# Side-chain substitutions in a minibinder against a MoaF-like domain

This site asks a binder to cover a stretch of β-sheet and its neighbouring loops where acidic side chains lie among aromatic and aliphatic ones. Burying the nonpolar surface is generally favourable, but any carboxylate or hydroxyl covered with it needs a partner to replace the water it loses. The target is a MoaF-like domain-containing protein from the Terrabacteria group, and the binder is a helical minibinder of 92 residues.

Target sequence: MTVFEKVRGKRVDVDYESGDHYVSDYLSESELRWNALSVVGEGEPSSEVDPYDAVALGEDVYMVNWIEEAGVVASQVADFGNSRVTTFLTWPEEGAHGGRGKMVLEGRLTLVG

Starting binder sequence: MSEGERREEENRRYREFEEEAERKLKEVIRLAKEFREKGIKSKEFEGLLKQILDIREKAKKDPRAFQIYRHILNQALEVAERVKRGEGIDNQ

Predicted starting complex, target first:
């Protein structure tokens, strides 16, 4: 079962412990749209459609990887069975080891209709 | 909770994050000045400071950039604390 088949007909709410909050729409077997649920200052909600690759790590657990237009790389472990998410993010950062900044985010993951 | 109530709660939470980020930025800048006055050099700290300043304008209007900005502010403060303990100093 692919992650697209797993979530079909629902949205994936990702509420990180950091306070960052997103909802992901799986548009197909190959594209997702992530949506930031908050607006910074007078800006607008941010969203983007990106190609993704996914690998099943277990019955209800997927690793979902994508690269964003700004060069942010996301590697997300979506555990639908335990409603948990762990996401590794990297971005270009001059002077960092390997030229990239990084962080690990953890939070709750929920299928919402 | 209605969609309107959820959006208002998210916006209030983000305003708090914005206020916190401004306080942290002021502290990072203060530490940068202190290190320069004392001749303290750290490539790690200076690299983070450069990235903070480079991303700051985008972070004012883009939630993804703001997420990264908040993270690197925290990293800079952690590095500064290590530098104060004598760790990670490049110019020995």
């Amino acid at each position: 079962m692919t992650v697209f088949e797993k979530v079909r007909g629902k949205r994936v709410d990702v509420d990180y412990e950091s306070g960052d909050h997103y909802v992901s729409d799986y548009l197909s077997e190959s594209e997702l749209r992530w949506n930031a649920l908050s607006v910074v200052g007078e800006g607008e909600p941010s969203s983007e459609v990106d190609p993704y690759d996914a690998v099943a790590l277990g019955e209800d657990v997927y690793m979902v990887n994508w690269i964003e237009e700004a060069g942010v790389v996301a590697s997300q472990v979506a555990d639908f069975g335990n409603s948990r998410v762990t996401t590794f993010l990297t971005w270009p950062e001059e002077g960092a080891h390997g030229g990239r900044g990084k962080m690990v985010l953890e939070g709750r993951l929920t299928l919402v209709g | 909770m209605s969609e309107g109530e959820r959006r208002e709660e998210e916006n209030r939470r983000y305003r708090e994050f914005e206020e916190e980020a401004e306080r942290k930025l002021k502290e990072v800048i203060r530490l940068a000045k202190e290190f320069r006055e004392k001749g303290i050099k750290s490539k790690e700290f200076e690299g983070l400071l450069k990235q903070i300043l480079d991303i700051r304008e985008k972070a004012k209007k883009d939630p993804r950039a703001f997420q990264i900005y908040r993270h690197i502010l925290n990293q800079a403060l952690e590095v500064a604390e290590r530098v104060k303990r004598g760790e990670g100093i490049d110019n020995q």

All structures and effects on binding described here are computed predictions, not laboratory measurements. Each candidate makes its substitutions in the best design so far and is compared with that binder.

## R70→G

R70→G, in helix 3, greatly reduces predicted binding. The original arginine forms a salt bridge with target D20 and a hydrogen bond to the backbone of target S18. The glycine variant cannot be placed reliably on the target. Glycine removes the charged side chain and tends to destabilize helices, so either effect may contribute.

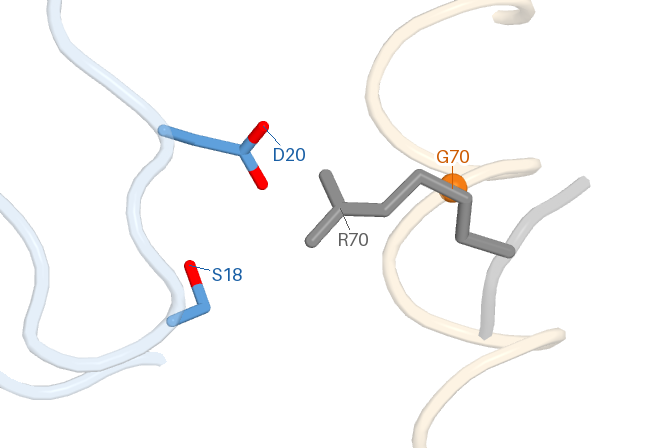
R70→G beside target S18 and D20, with the old side chain in gray, the new residue in orange and target residues in blue. These views use one predicted model apiece and draw its polar contacts as dashes; the text goes by what most predictions agree on, which may be fewer bonds.

## H71→L

With H71→L in helix 3, predicted affinity is lower. Histidine rests against target W91 and M103 while hydrogen bonding to the backbone of target K102. The variant's pose is uncertain, but leucine offers neither a flat ring nor a polar group, which may explain the loss.

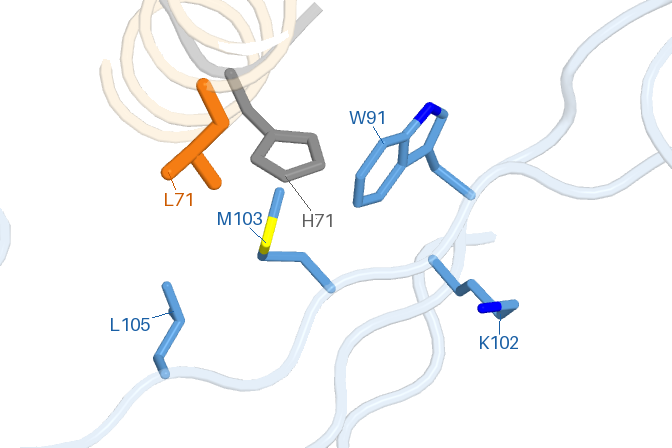
H71→L with target W91, K102, M103 and L105.

## R70→H

The R70→H candidate scores below the starting design, and its placement is unreliable. Histidine is shorter than arginine and mostly uncharged at neutral pH, so it probably cannot maintain the salt bridge to target D20. The penalty is smaller than with glycine, perhaps because histidine better preserves the helix.

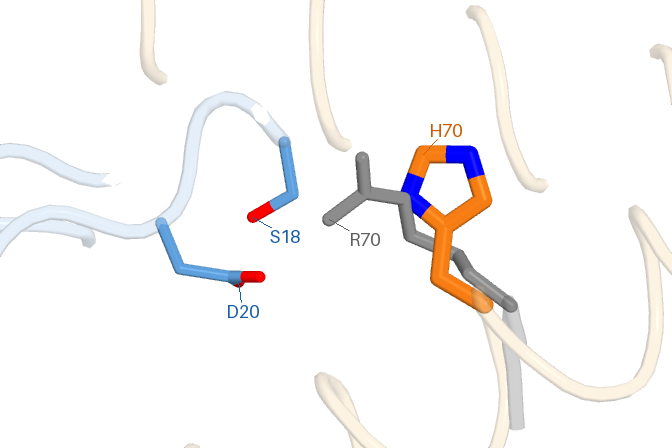
R70→H with target S18 and D20.

## F45→Y

F45→Y, in helix 2, is predicted to be neutral. Neither ring makes a persistent contact with the target, so the added hydroxyl has no evident partner across the interface. The binder keeps F45.

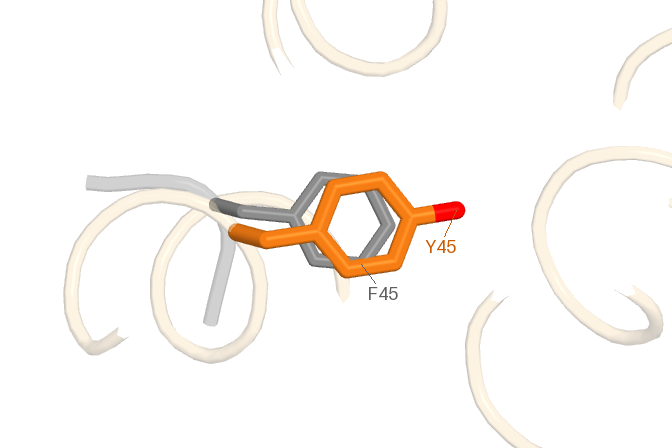
F45→Y, with no target residue near enough to draw.

## F66→W

Predicted binding is essentially unchanged by F66→W in helix 3. Both rings lie against target V40. Binder Y14 shifts from target D20 and S38 toward V39 and G41, while binder E18 loses its hydrogen bond to the target G41 backbone. The larger ring seems to redistribute contacts without net benefit, and it is not adopted.

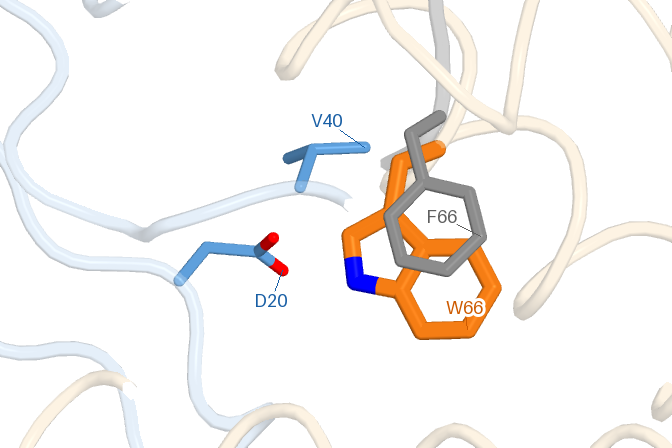
F66→W with target D20 and V40.

## F17→T and A59→S

Combining F17→T in helix 1 with A59→S in helix 2 leaves predicted affinity about the same. Threonine gives up the phenylalanine's contact with target G19, and binder position 59 only grazes target V40 as either residue. The salt bridge from binder K50 to target E94 also disappears, as does the contact of binder F66 with target V40. These interactions appear dispensable, although the substitutions could offset each other. Neither is kept.

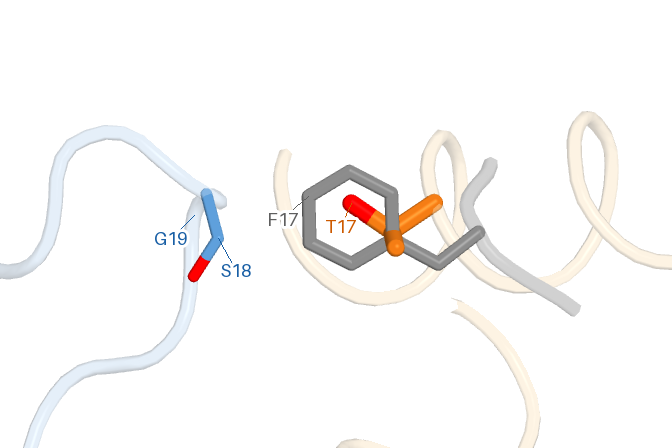
F17→T with target S18 and G19.

## K61→Q and I68→K

Together, K61→Q in helix 2 and I68→K in helix 3 are predicted to weaken binding. Beforehand, binder K61 only brushes target V40, G43 and E44, whereas binder I68 sits against target W91. No dependable pose emerges afterwards. Placing a charge at that nonpolar contact is the likelier cause, but the pair does not isolate it.

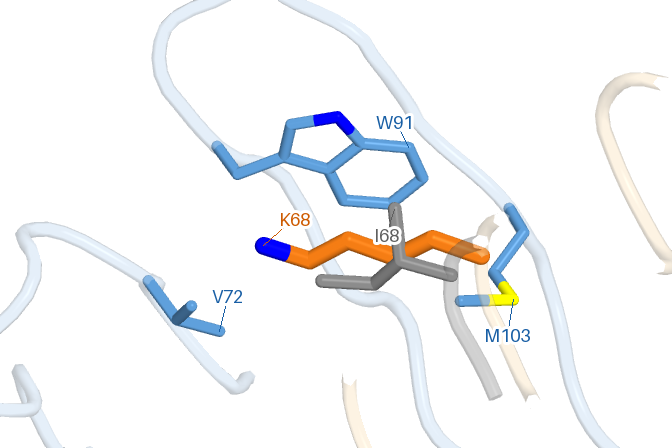
I68→K with target V72, W91 and M103.

## R6→E

R6→E, in helix 1, scores about level with the starting design. Arginine makes a salt bridge with target D13 and a hydrogen bond to target H21, and glutamate holds no lasting contact. Tolerance of a charge reversal suggests that these interactions add little, possibly because water competes for them. R6 stays.

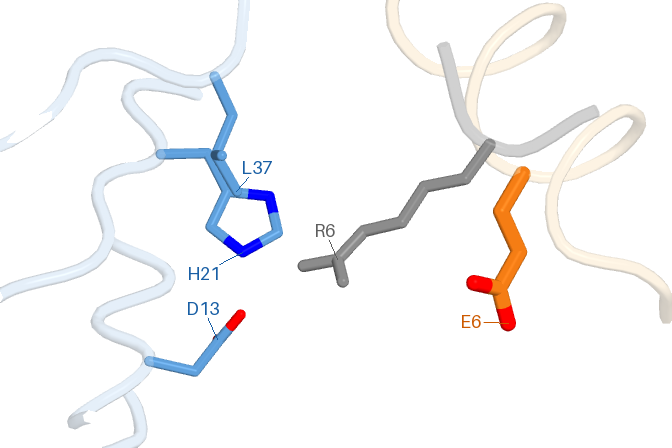
R6→E with target D13, H21 and L37.

## R13→H and I68→W

The candidate carrying R13→H in helix 1 and I68→W in helix 3 has much lower predicted affinity. In the starting design, R13 hydrogen bonds to the backbone of target G19 and I68 touches target W91. The variant has no trustworthy pose. Tryptophan may be too bulky beside target W91, though the histidine could share responsibility.

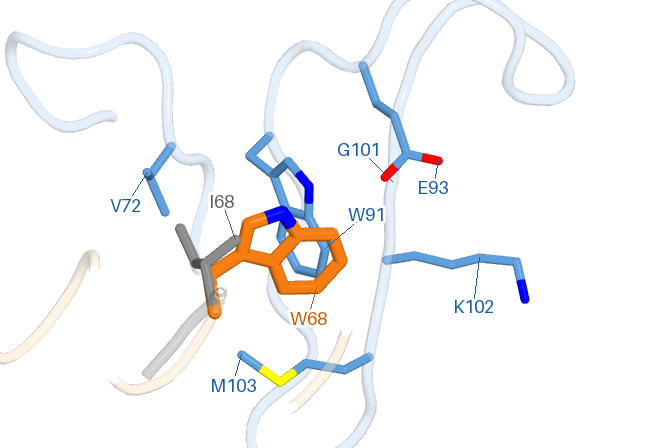
I68→W laid onto the earlier design's pose, with nearby target residues including V72, W91 and M103.

## Y14→F

Y14→F, in helix 1, makes little difference to predicted binding. Removing the hydroxyl ends a hydrogen bond to target D20, while the ring remains against target S38 and V40. That bond seems expendable, perhaps because binder Q67 and R70 also engage the same carboxylate. The tyrosine is retained.

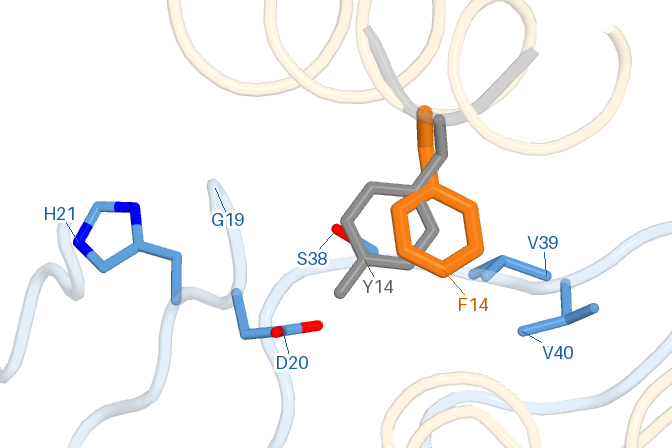
Y14→F with target residues including D20, S38 and V40.

## Q67→Y

Q67→Y, in helix 3, is predicted to be strongly deleterious. Glutamine fits against target D20, Y22 and M103, hydrogen bonding to the aspartate and the tyrosine. The variant's binding mode is unresolved. A rigid phenol probably neither fits this space nor reproduces the donor and acceptor geometry of the amide.

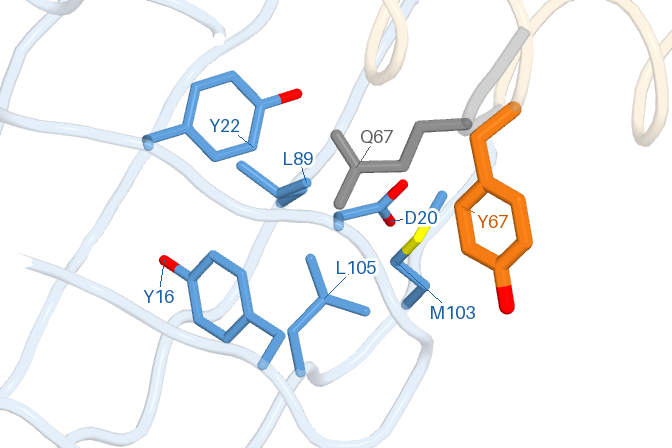
Q67→Y with target residues including D20, Y22 and M103.

## R64→L

Predicted binding is sharply reduced by R64→L in helix 3. Arginine pairs with target E68, hydrogen bonds to target Y22 and lies along target L89, matching a patch that is both acidic and nonpolar. The leucine variant cannot be positioned with confidence. Leucine could supply only the nonpolar part, which would plausibly leave the polar groups without a partner.

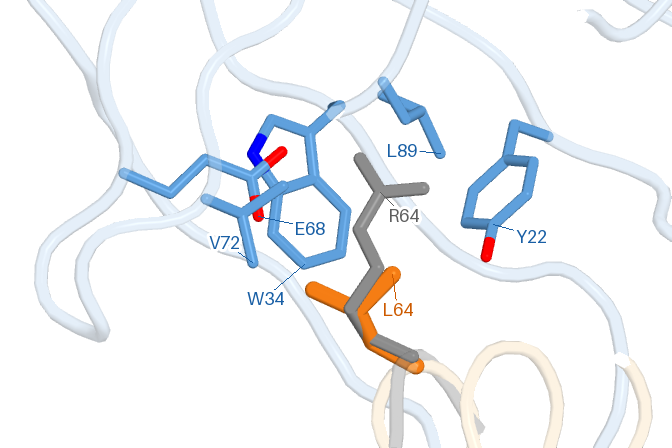
R64→L laid onto the earlier design's pose, with target Y22, W34, E68, V72 and L89.

## E18→Q

E18→Q, in helix 1, has no clear effect on predicted affinity. Glutamate contacts target V40 and hydrogen bonds to the backbone of target G41, whereas glutamine scarcely reaches that glycine. Binder Y14 also gains a contact with target V39 and loses its bond to target D20. The charge at position 18 appears unnecessary, but with no gain the substitution is set aside.

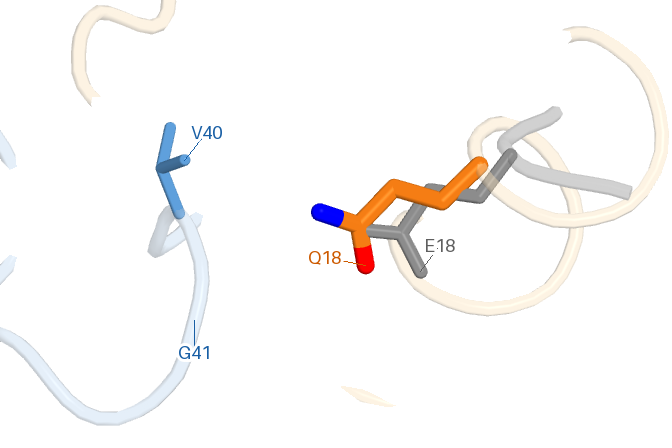
E18→Q with target V40 and G41.

## F17→T and K50→H

Pairing F17→T with K50→H in helix 2 is predicted to be neutral. The contact with target G19 and the salt bridge with target E94 are lost, and neither new residue steadily engages the target. Elsewhere, binder R13 gains a salt bridge to target D15 and binder Y14 loses its bond to target D20. The changes may be small or may cancel, and the starting design remains the best so far.

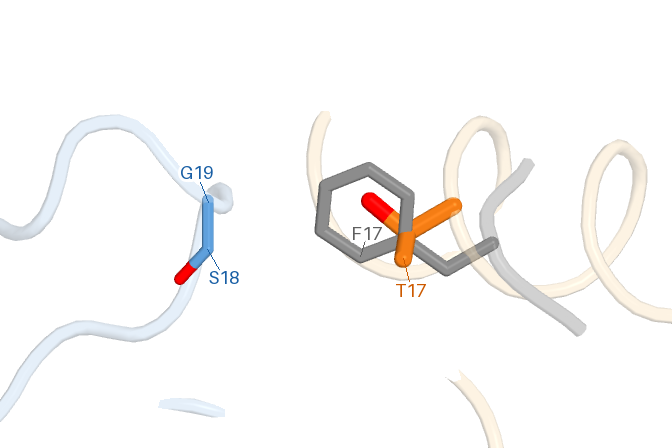
F17→T alongside target S18 and G19.

## F17→M

F17→M, in helix 1, improves predicted binding and is carried forward. Methionine lies against target G19, as phenylalanine does. Binder R13 gains the salt bridge to target D15, binder Y14 moves from target D20 and S38 to V39 and G41, and binder E18 loses its bond to target G41.

Similar shifts occur in neutral candidates, so the contacts alone do not explain the gain. A flexible side chain may fit the backbone at target G19 better than a rigid ring, while threonine is too short to reach it.

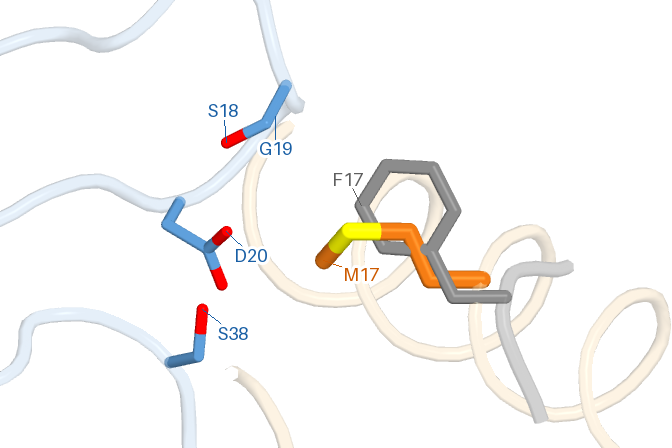
F17→M with target S18, G19, D20 and S38.

## L48→K and Q51→A

Added to the M17 design, L48→K and Q51→A in helix 2 are predicted to strengthen binding, and both are kept. Leucine has no stable target contact, but lysine forms a salt bridge with target E93. Alanine preserves the glutamine's contact with that same glutamate. The new charge suits this acidic loop, and the smaller neighbour may give it room, but neither substitution is tested alone.

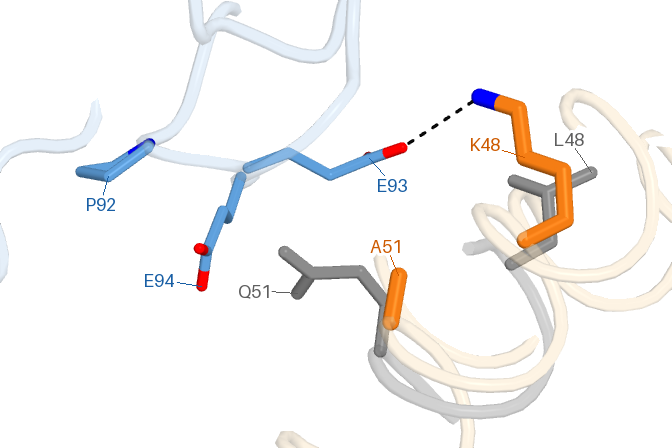
L48→K and Q51→A with target P92, E93 and E94.

## P63→A

Predicted affinity is higher with P63→A in helix 3, making this the best design so far. Proline's contacts with target A36, V40 and S46 give way to a hydrogen bond between the alanine backbone and target S46. Binder R64 also gains contact with target V72. Unlike proline, alanine has a backbone NH to donate, which may account for the bond and let the helix settle more closely.

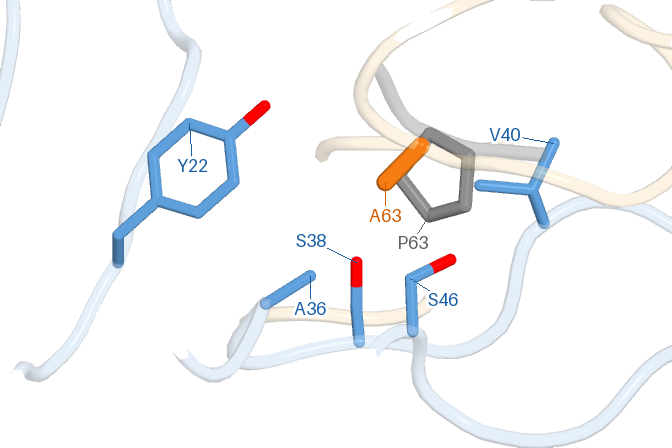
P63→A with target Y22, A36, S38, V40 and S46.

## R13→N

R13→N, in helix 1, leaves predicted binding roughly unchanged and is not carried forward. Asparagine keeps the hydrogen bond to the backbone of target G19. It lacks the arginine's packing there, its salt bridge to target D15 and its hydrogen bond to target H21, which suggests that those extra interactions contribute little overall.

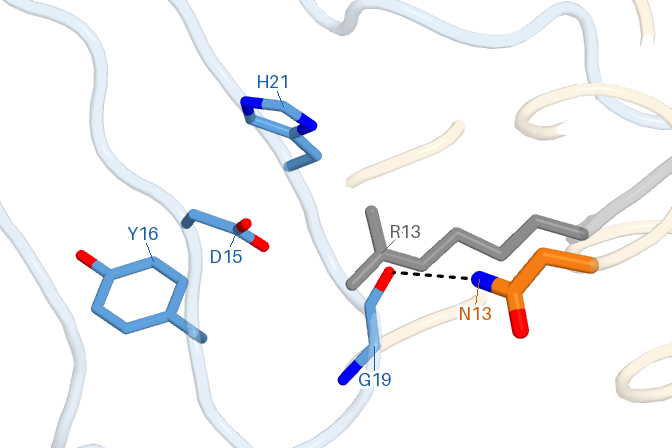
R13→N with target D15, Y16, G19 and H21.

## The design with F17→M, L48→K, Q51→A and P63→A

The best design overall combines F17→M, L48→K, Q51→A and P63→A. It scores far above the starting design, and its interface is predicted with confidence.

Final binder sequence: MSEGERREEENRRYREMEEEAERKLKEVIRLAKEFREKGIKSKEFEGKLKAILDIREKAKKDARAFQIYRHILNQALEVAERVKRGEGIDNQ

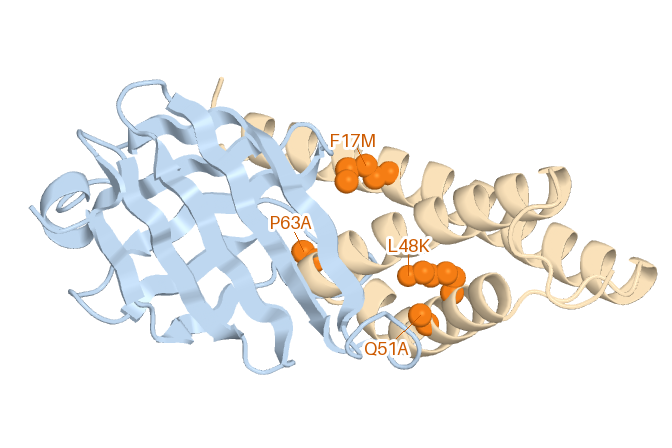
The whole final complex, with the target in pale blue, the binder in pale orange and side chains that differ from the start as orange spheres.

## What the predictions favor at this site

The predictions favor an interface carried by binder helix 3, with side chains that combine packing and polar bonding. They prefer arginine at position 64 for target E68 and Y22, glutamine at 67 for target D20 and Y22, arginine at 70 for target D20, and histidine at 71 for target W91, M103 and the K102 backbone. A moderately sized nonpolar residue at binder position 68 appears to suit target W91, although that evidence comes only from paired substitutions.

Around this core, the favored binder has methionine at 17 over target G19, alanine at 63 beside target S46, and lysine at 48 together with alanine at 51 facing target E93. Binder positions 6, 13, 14, 18, 45, 50, 59 and 66 each accept a substitution with little predicted change, even where a salt bridge is lost, so a modelled contact alone does not establish importance.

The changes to avoid are those that shorten or neutralize binder R64 and R70, put a large ring in place of Q67, or trade the polar ring of H71 for an aliphatic side chain. Charge or extra bulk at binder position 68 is probably also unfavorable.